# Side-chain swaps in a minibinder for molybdopterin synthase

The target is the molybdopterin synthase catalytic subunit.

Target sequence: MERFHCAVTDVAEGPLDPAAAMGFVSDPGFGGMTMFVGRVRDLNHGRVVTGVSYDMFEPLALNGFRDICEDMDTRFGPKVKLYVAHAKGRLGVGDLAVVIAAGTPHRDEAFRACRELIERVKHTSPIWKQEHYEDGDSVWSEGCSLCGVDEAGQNEAAVADGSHDHSHDGHSHGHAGGRASDAEQRSAPGTR

Starting binder sequence: MSEIEKEIEETYEKLKRKVREVLGDEDEEKEEELLRMMEKMMSSSNLEKVKISLEQVDKFLEEQ

All complexes here are computed models, and all binding outcomes are predicted from them rather than measured.

Candidate 1 is K30A+E63Q. In the starting binder, Lys30 in helix 2 rests on target Phe57, while Glu63 in helix 3 hydrogen-bonds to target Asn63 and lies near target Asp67. There is reason to expect that these swaps make binding stronger, and the candidate becomes the running best. The pose shifts, but Ala30 still meets Phe57 and Gln63 keeps the hydrogen bond. A neutral amide probably relieves the repulsion between two acidic side chains, although either swap could account for the gain.

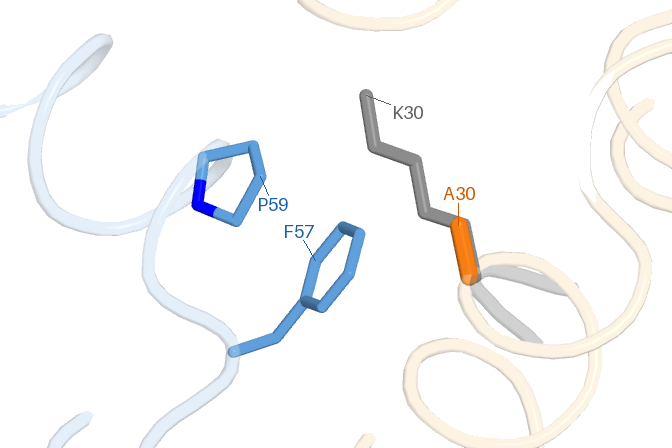
K30A beside target Phe57 and Pro59, with the old side chain gray, the new one orange and target residues blue. Each close-up shows one of several predicted models, with close polar atoms joined by dashes; the text follows the consensus of the predictions, so the two can differ.

Candidate 2 is L34D+S45W+K49E. Binder Leu34 in helix 2 lies against target Phe57, loop residue Ser45 has no lasting contact, and Lys49 in helix 3 grazes target His123 and Cys144. As for the outcome, the binder is predicted to end up binding far worse, and the swaps are dropped. No reliable pose emerges, so the new contacts are unknown. Placing a carboxylate against an aromatic ring is a plausible cost, but the other swaps may contribute.

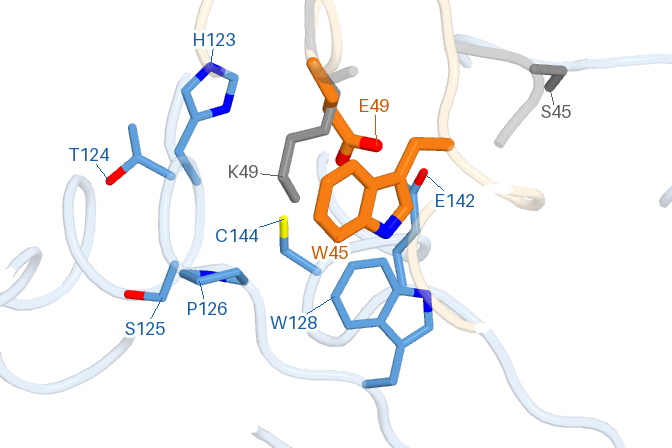
K49E and S45W laid onto the earlier pose, near target His123, Pro126, Trp128, Glu142 and Cys144.

Candidate 3 is K40V. Binder Lys40 in helix 2 forms a salt bridge with target Asp55 and leans on target Trp128. According to the prediction, this variant binds about as well as the running best, which stays in place. Val40 keeps the Trp128 contact without the salt bridge. As the pose shifts, binder Ser44 reaches Trp128 and binder Lys59 leaves target Asp67. The new packing may roughly offset the losses.

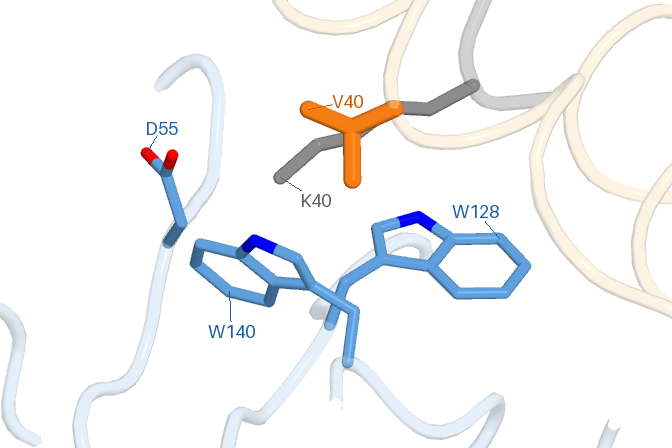
K40V with target Asp55, Trp128 and Trp140.

Candidate 4 is R36K. Binder Arg36 in helix 2 also forms a salt bridge with target Asp55. Following this swap, the binder is expected to bind more weakly, so arginine stays. The pose shifts, and Lys36 finds no stable partner on the target. Positive charge alone is apparently insufficient: arginine's longer reach and broad guanidinium group may be needed to engage Asp55 from here.

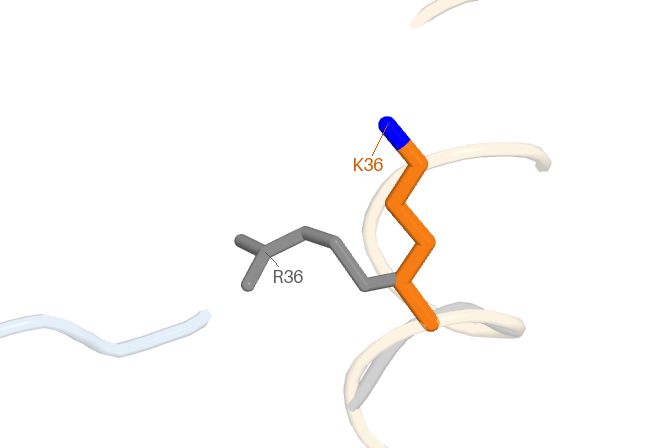
R36K with the old binder laid onto the new pose and no target residue near enough to draw.

Candidate 5 is K49L+F60M, both in helix 3. Binder Lys49 brushes target His123 and Cys144, while binder Phe60 nestles among target Phe57, Pro59, Leu60 and Asn63. Computed against the running best, the outcome is strongly negative for binding, and neither swap is kept. In a shifted pose, Leu49 meets target Trp140, and Met60 contacts target Leu60, Thr124, Ser125 and Pro126. Binder Lys59 loses target Asp67, and binder Gln63 loses its hydrogen bond. Flexible methionine may anchor this helix less well than a flat ring, though its effect is not isolated.

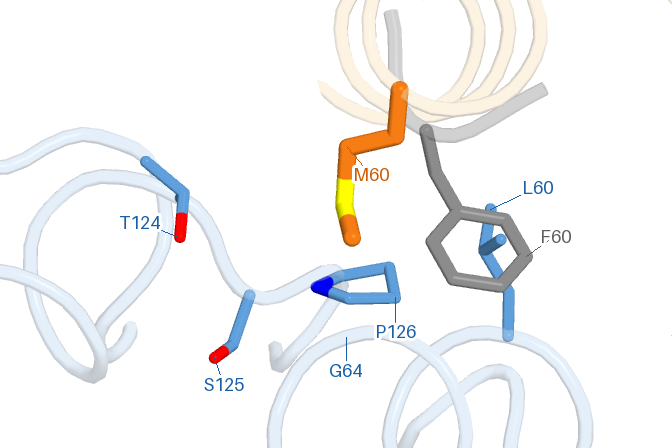
F60M with target Leu60, Gly64, Thr124, Ser125 and Pro126, the old binder laid onto the new pose.

Candidate 6 is V19T+E32K+E48R. Binder Val19, Glu32 and Glu48 sit in helices 1, 2 and 3, respectively, and none touches the target consistently. With these swaps, the modelled association seems to improve, and all three enter the running best. The new residues make no steady contact either, so contacts do not explain the gain. Replacing two acids with bases could suit the acidic target, but that is conjecture.

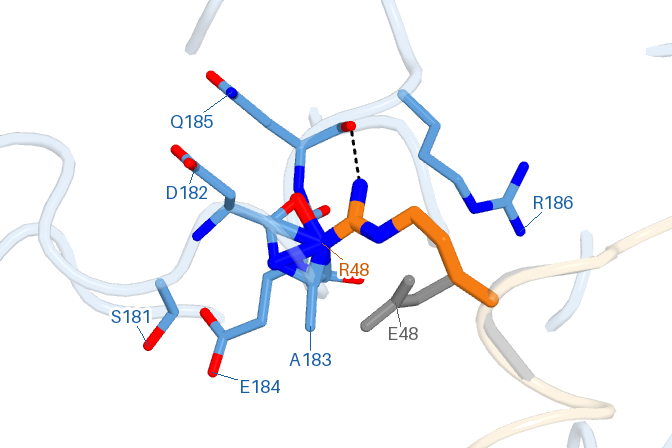
E48R with target Ser181 through Arg186, the old binder laid onto the new pose.

Candidate 7 is M37V+R48S+Q56T. Binder Met37 in helix 2 fits against target Met56, Phe57 and Trp128. In binder helix 3, Arg48 has no regular partner, and Gln56 hydrogen-bonds to the backbone of target Thr124. There is reason to expect that this combination makes binding weaker, and it is set aside. The pose shifts, Val37 keeps Phe57 and Trp128 but loses Met56, and binder Thr56 only skims target Leu60. Both shorter side chains probably lack the reach for the lost contacts, and either could be responsible.

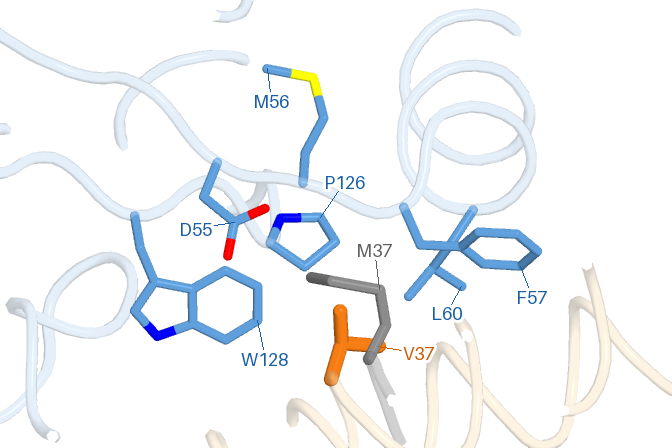
M37V among target Asp55, Met56, Phe57, Leu60, Pro126 and Trp128.

Candidate 8 is E33K. Binder Glu33 in helix 2 rests against target Phe57. As for this charge reversal, the binder ends up binding worse in the prediction, so glutamate is retained. Lys33 still touches Phe57 in a shifted pose, which points toward charge as the cause. Glu33 pairs with target Lys88 in the starting model, and although that bridge is absent from the running best, the neighborhood may still disfavor a positive side chain.

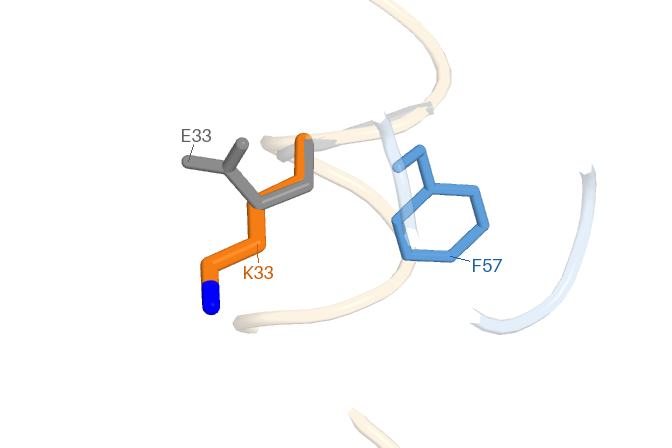
E33K beside target Phe57, the old binder laid onto the new pose.

Candidate 9 is N46Q. Binder Asn46 sits in the loop between helices 2 and 3, without a persistent target contact. According to the prediction, the variant binds far worse than the running best, and it is discarded. The binder adopts a different pose, with Gln46 just grazing target Gln130. The residue's contacts do not explain so large a loss. Asparagine often stabilizes turns, so the extra methylene may disturb the loop that positions the helices.

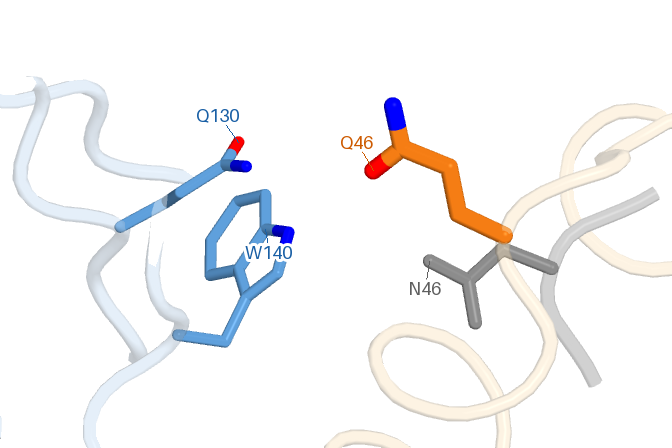
N46Q near target Gln130 and Trp140, the old binder laid onto the new pose.

Candidate 10 is M37I. Binder Met37 occupies the nonpolar patch formed by target Met56, Phe57 and Trp128. Following this swap, the binder is predicted to bind more strongly, and Ile37 joins the running best. The pose shifts, but all three partners remain. Isoleucine is less flexible than methionine and one carbon larger than valine, so it may lose less freedom on binding while still reaching Met56.

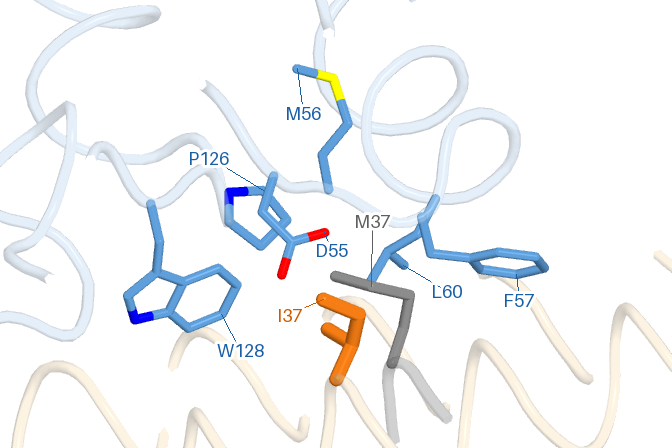
M37I among target Asp55, Met56, Phe57, Leu60, Pro126 and Trp128.

Candidate 11 is T11M+K40R+S43G. Binder Lys40 pairs with target Asp55 and lies along target Trp128, whereas binder Thr11 in helix 1 and Ser43 in helix 2 have no steady target partners. Against the running best, the computed outcome is strongly negative for binding, and the swaps are dropped. In a different pose, Arg40 keeps the salt bridge but contacts target Trp140 instead of Trp128. Met11 and Gly43 gain no lasting contacts. Arginine may redirect the packing, or glycine may loosen the helix end, but the effects cannot be separated.

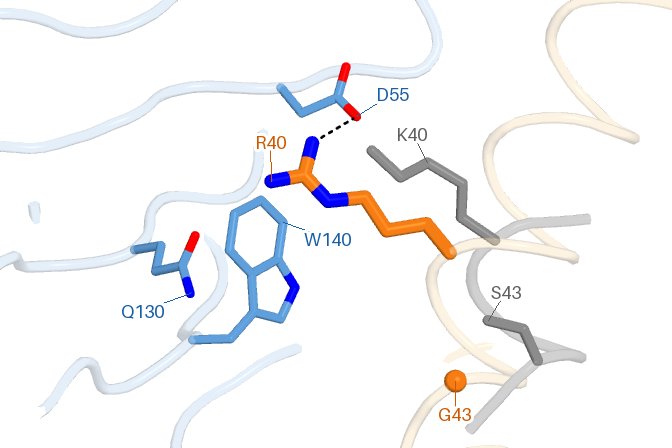
K40R and S43G with target Asp55, Gln130 and Trp140, the old binder laid onto the new pose.

Candidate 12 is L34W+I37W. Binder Leu34 and Ile37, a helical turn apart, both touch target Phe57, and Ile37 also meets target Met56 and Trp128. With these swaps, the predicted association seems to deteriorate sharply, and the running best stands. The model gives no dependable placement from which to read contacts. Two bulky indole rings probably overcrowd a surface that smaller aliphatic side chains already cover.

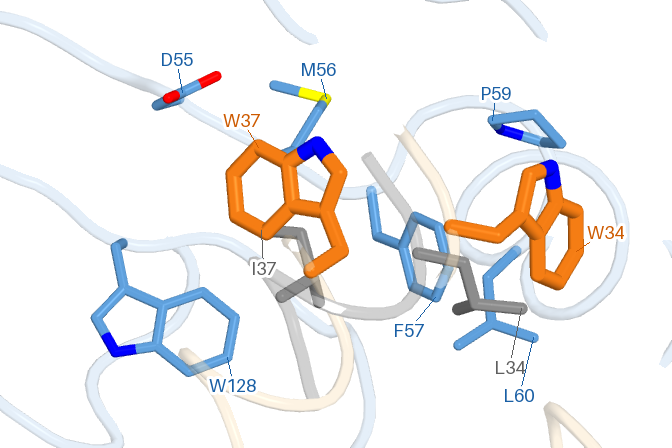
L34W and I37W with target Met56, Phe57, Pro59, Leu60 and Trp128.

Candidate 13 is M41S+R48Y. Binder Met41 in helix 2 presses on target Trp128, while binder Arg48 has no sustained contact. There is reason to expect that the pair makes binding weaker, and it is not carried forward. The pose shifts and binder Ile52 gains target Thr124, but Ser41 scarcely reaches Trp128 and Tyr48 finds no steady partner. Lost nonpolar cover on the tryptophan is the likelier cause, although R48Y may play a part.

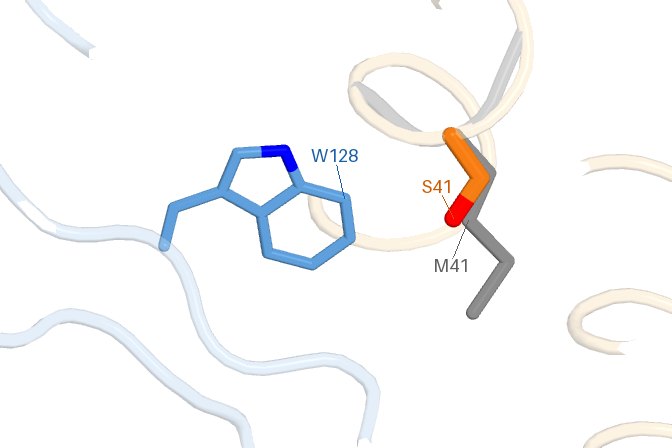
M41S beside target Trp128, the old binder laid onto the new pose.

Candidate 14 is E33R+K40L. Binder Glu33 contacts target Phe57, and binder Lys40 engages target Asp55 and Trp128. As for this pair, the binder is predicted to end up binding far worse, and both swaps are rejected. Arg33 keeps Phe57 but lies near the positive target Lys88, while Leu40 keeps Trp128 without the salt bridge. In the shifted pose, binder Ile37 reaches Asp55, binder Ser44 meets Trp128, and binder Lys59 leaves target Asp67. Since K40V alone is roughly neutral and E33K alone is unfavorable, repulsion at position 33 is a reasonable suspect, perhaps compounded by the lost bridge.

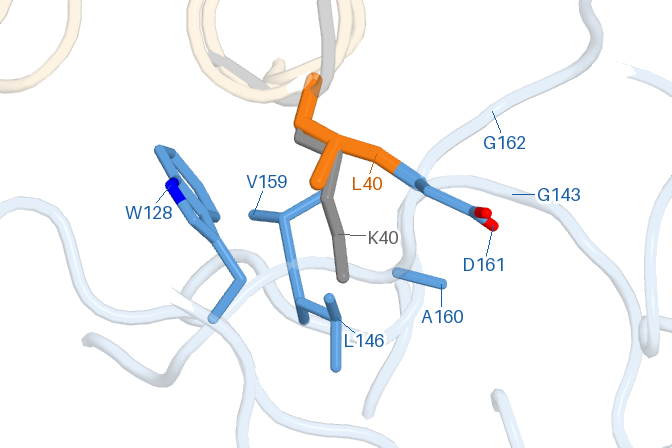
K40L near target Trp128, Gly143, Leu146 and Val159 through Gly162, the old binder laid onto the new pose.

Candidate 15 is I37W+K40S+M41Q. All three original binder residues touch target Trp128, with Ile37 also meeting target Met56 and Phe57, and Lys40 bridging to target Asp55. According to the prediction, this variant binds far worse than the running best, and it is dropped. In a different pose, Trp37 only brushes Phe57, and neither Ser40 nor Gln41 holds a contact. An oversized ring and two polar replacements probably combine to undo the packing around Trp128.

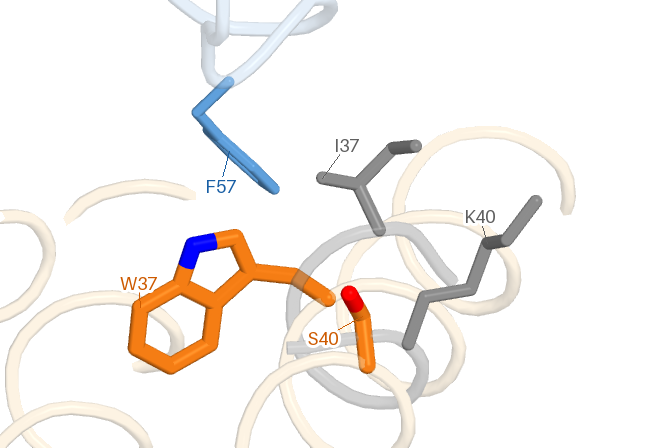
I37W and K40S with target Phe57, the old binder laid onto the new pose.

The best design overall is candidate 10, which carries V19T+K30A+E32K+M37I+E48R+E63Q. It is predicted to bind far better than the starting binder, and its interface is modelled with confidence.

Final binder sequence: MSEIEKEIEETYEKLKRKTREVLGDEDEEAEKELLRIMEKMMSSSNLRKVKISLEQVDKFLEQQ

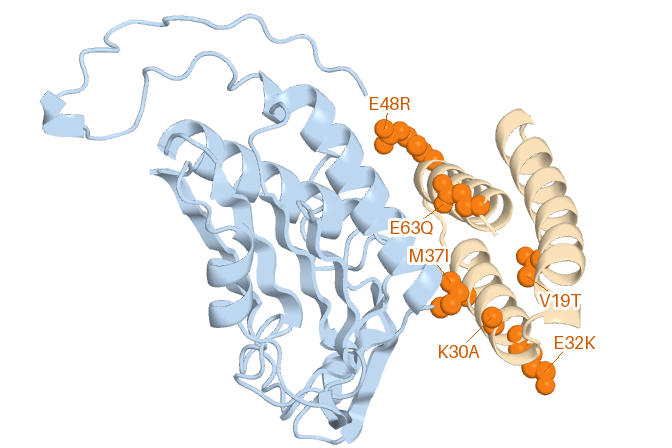
The whole final complex, with the target pale blue, the binder pale orange and side chains that differ from the start as orange spheres.

The predictions favor a binder whose helix 2 covers target Phe57 and Trp128 with nonpolar side chains of modest size. Binder Ala30 and Leu34 meet Phe57, Met41 covers Trp128, and Ile37 spans both along with target Met56. Isoleucine is the best residue tried at position 37. Around this patch, the models prefer arginine at binder position 36 for target Asp55 and glutamate at position 33. Binder Lys40 also pairs with Asp55, although valine serves about as well there.

On helix 3, the favored design seats binder Phe60 among target Phe57, Pro59, Leu60 and Asn63, with binder Val57 also against Leu60 and binder Lys49 against target Ser145 and Leu146. Polar links complete the surface: binder Gln56 to the backbone of target Thr124, binder Lys59 to target Asp67, and neutral binder Gln63 to target Asn63.

Single swaps in the binder argue against lysine at position 33 or 36 and glutamine at loop position 46. With less certainty, because the swaps come in groups, the predictions also disfavor tryptophan at 34 or 37, an acid at 34 or 63, a polar residue at 41, and loss of the aromatic ring at 60.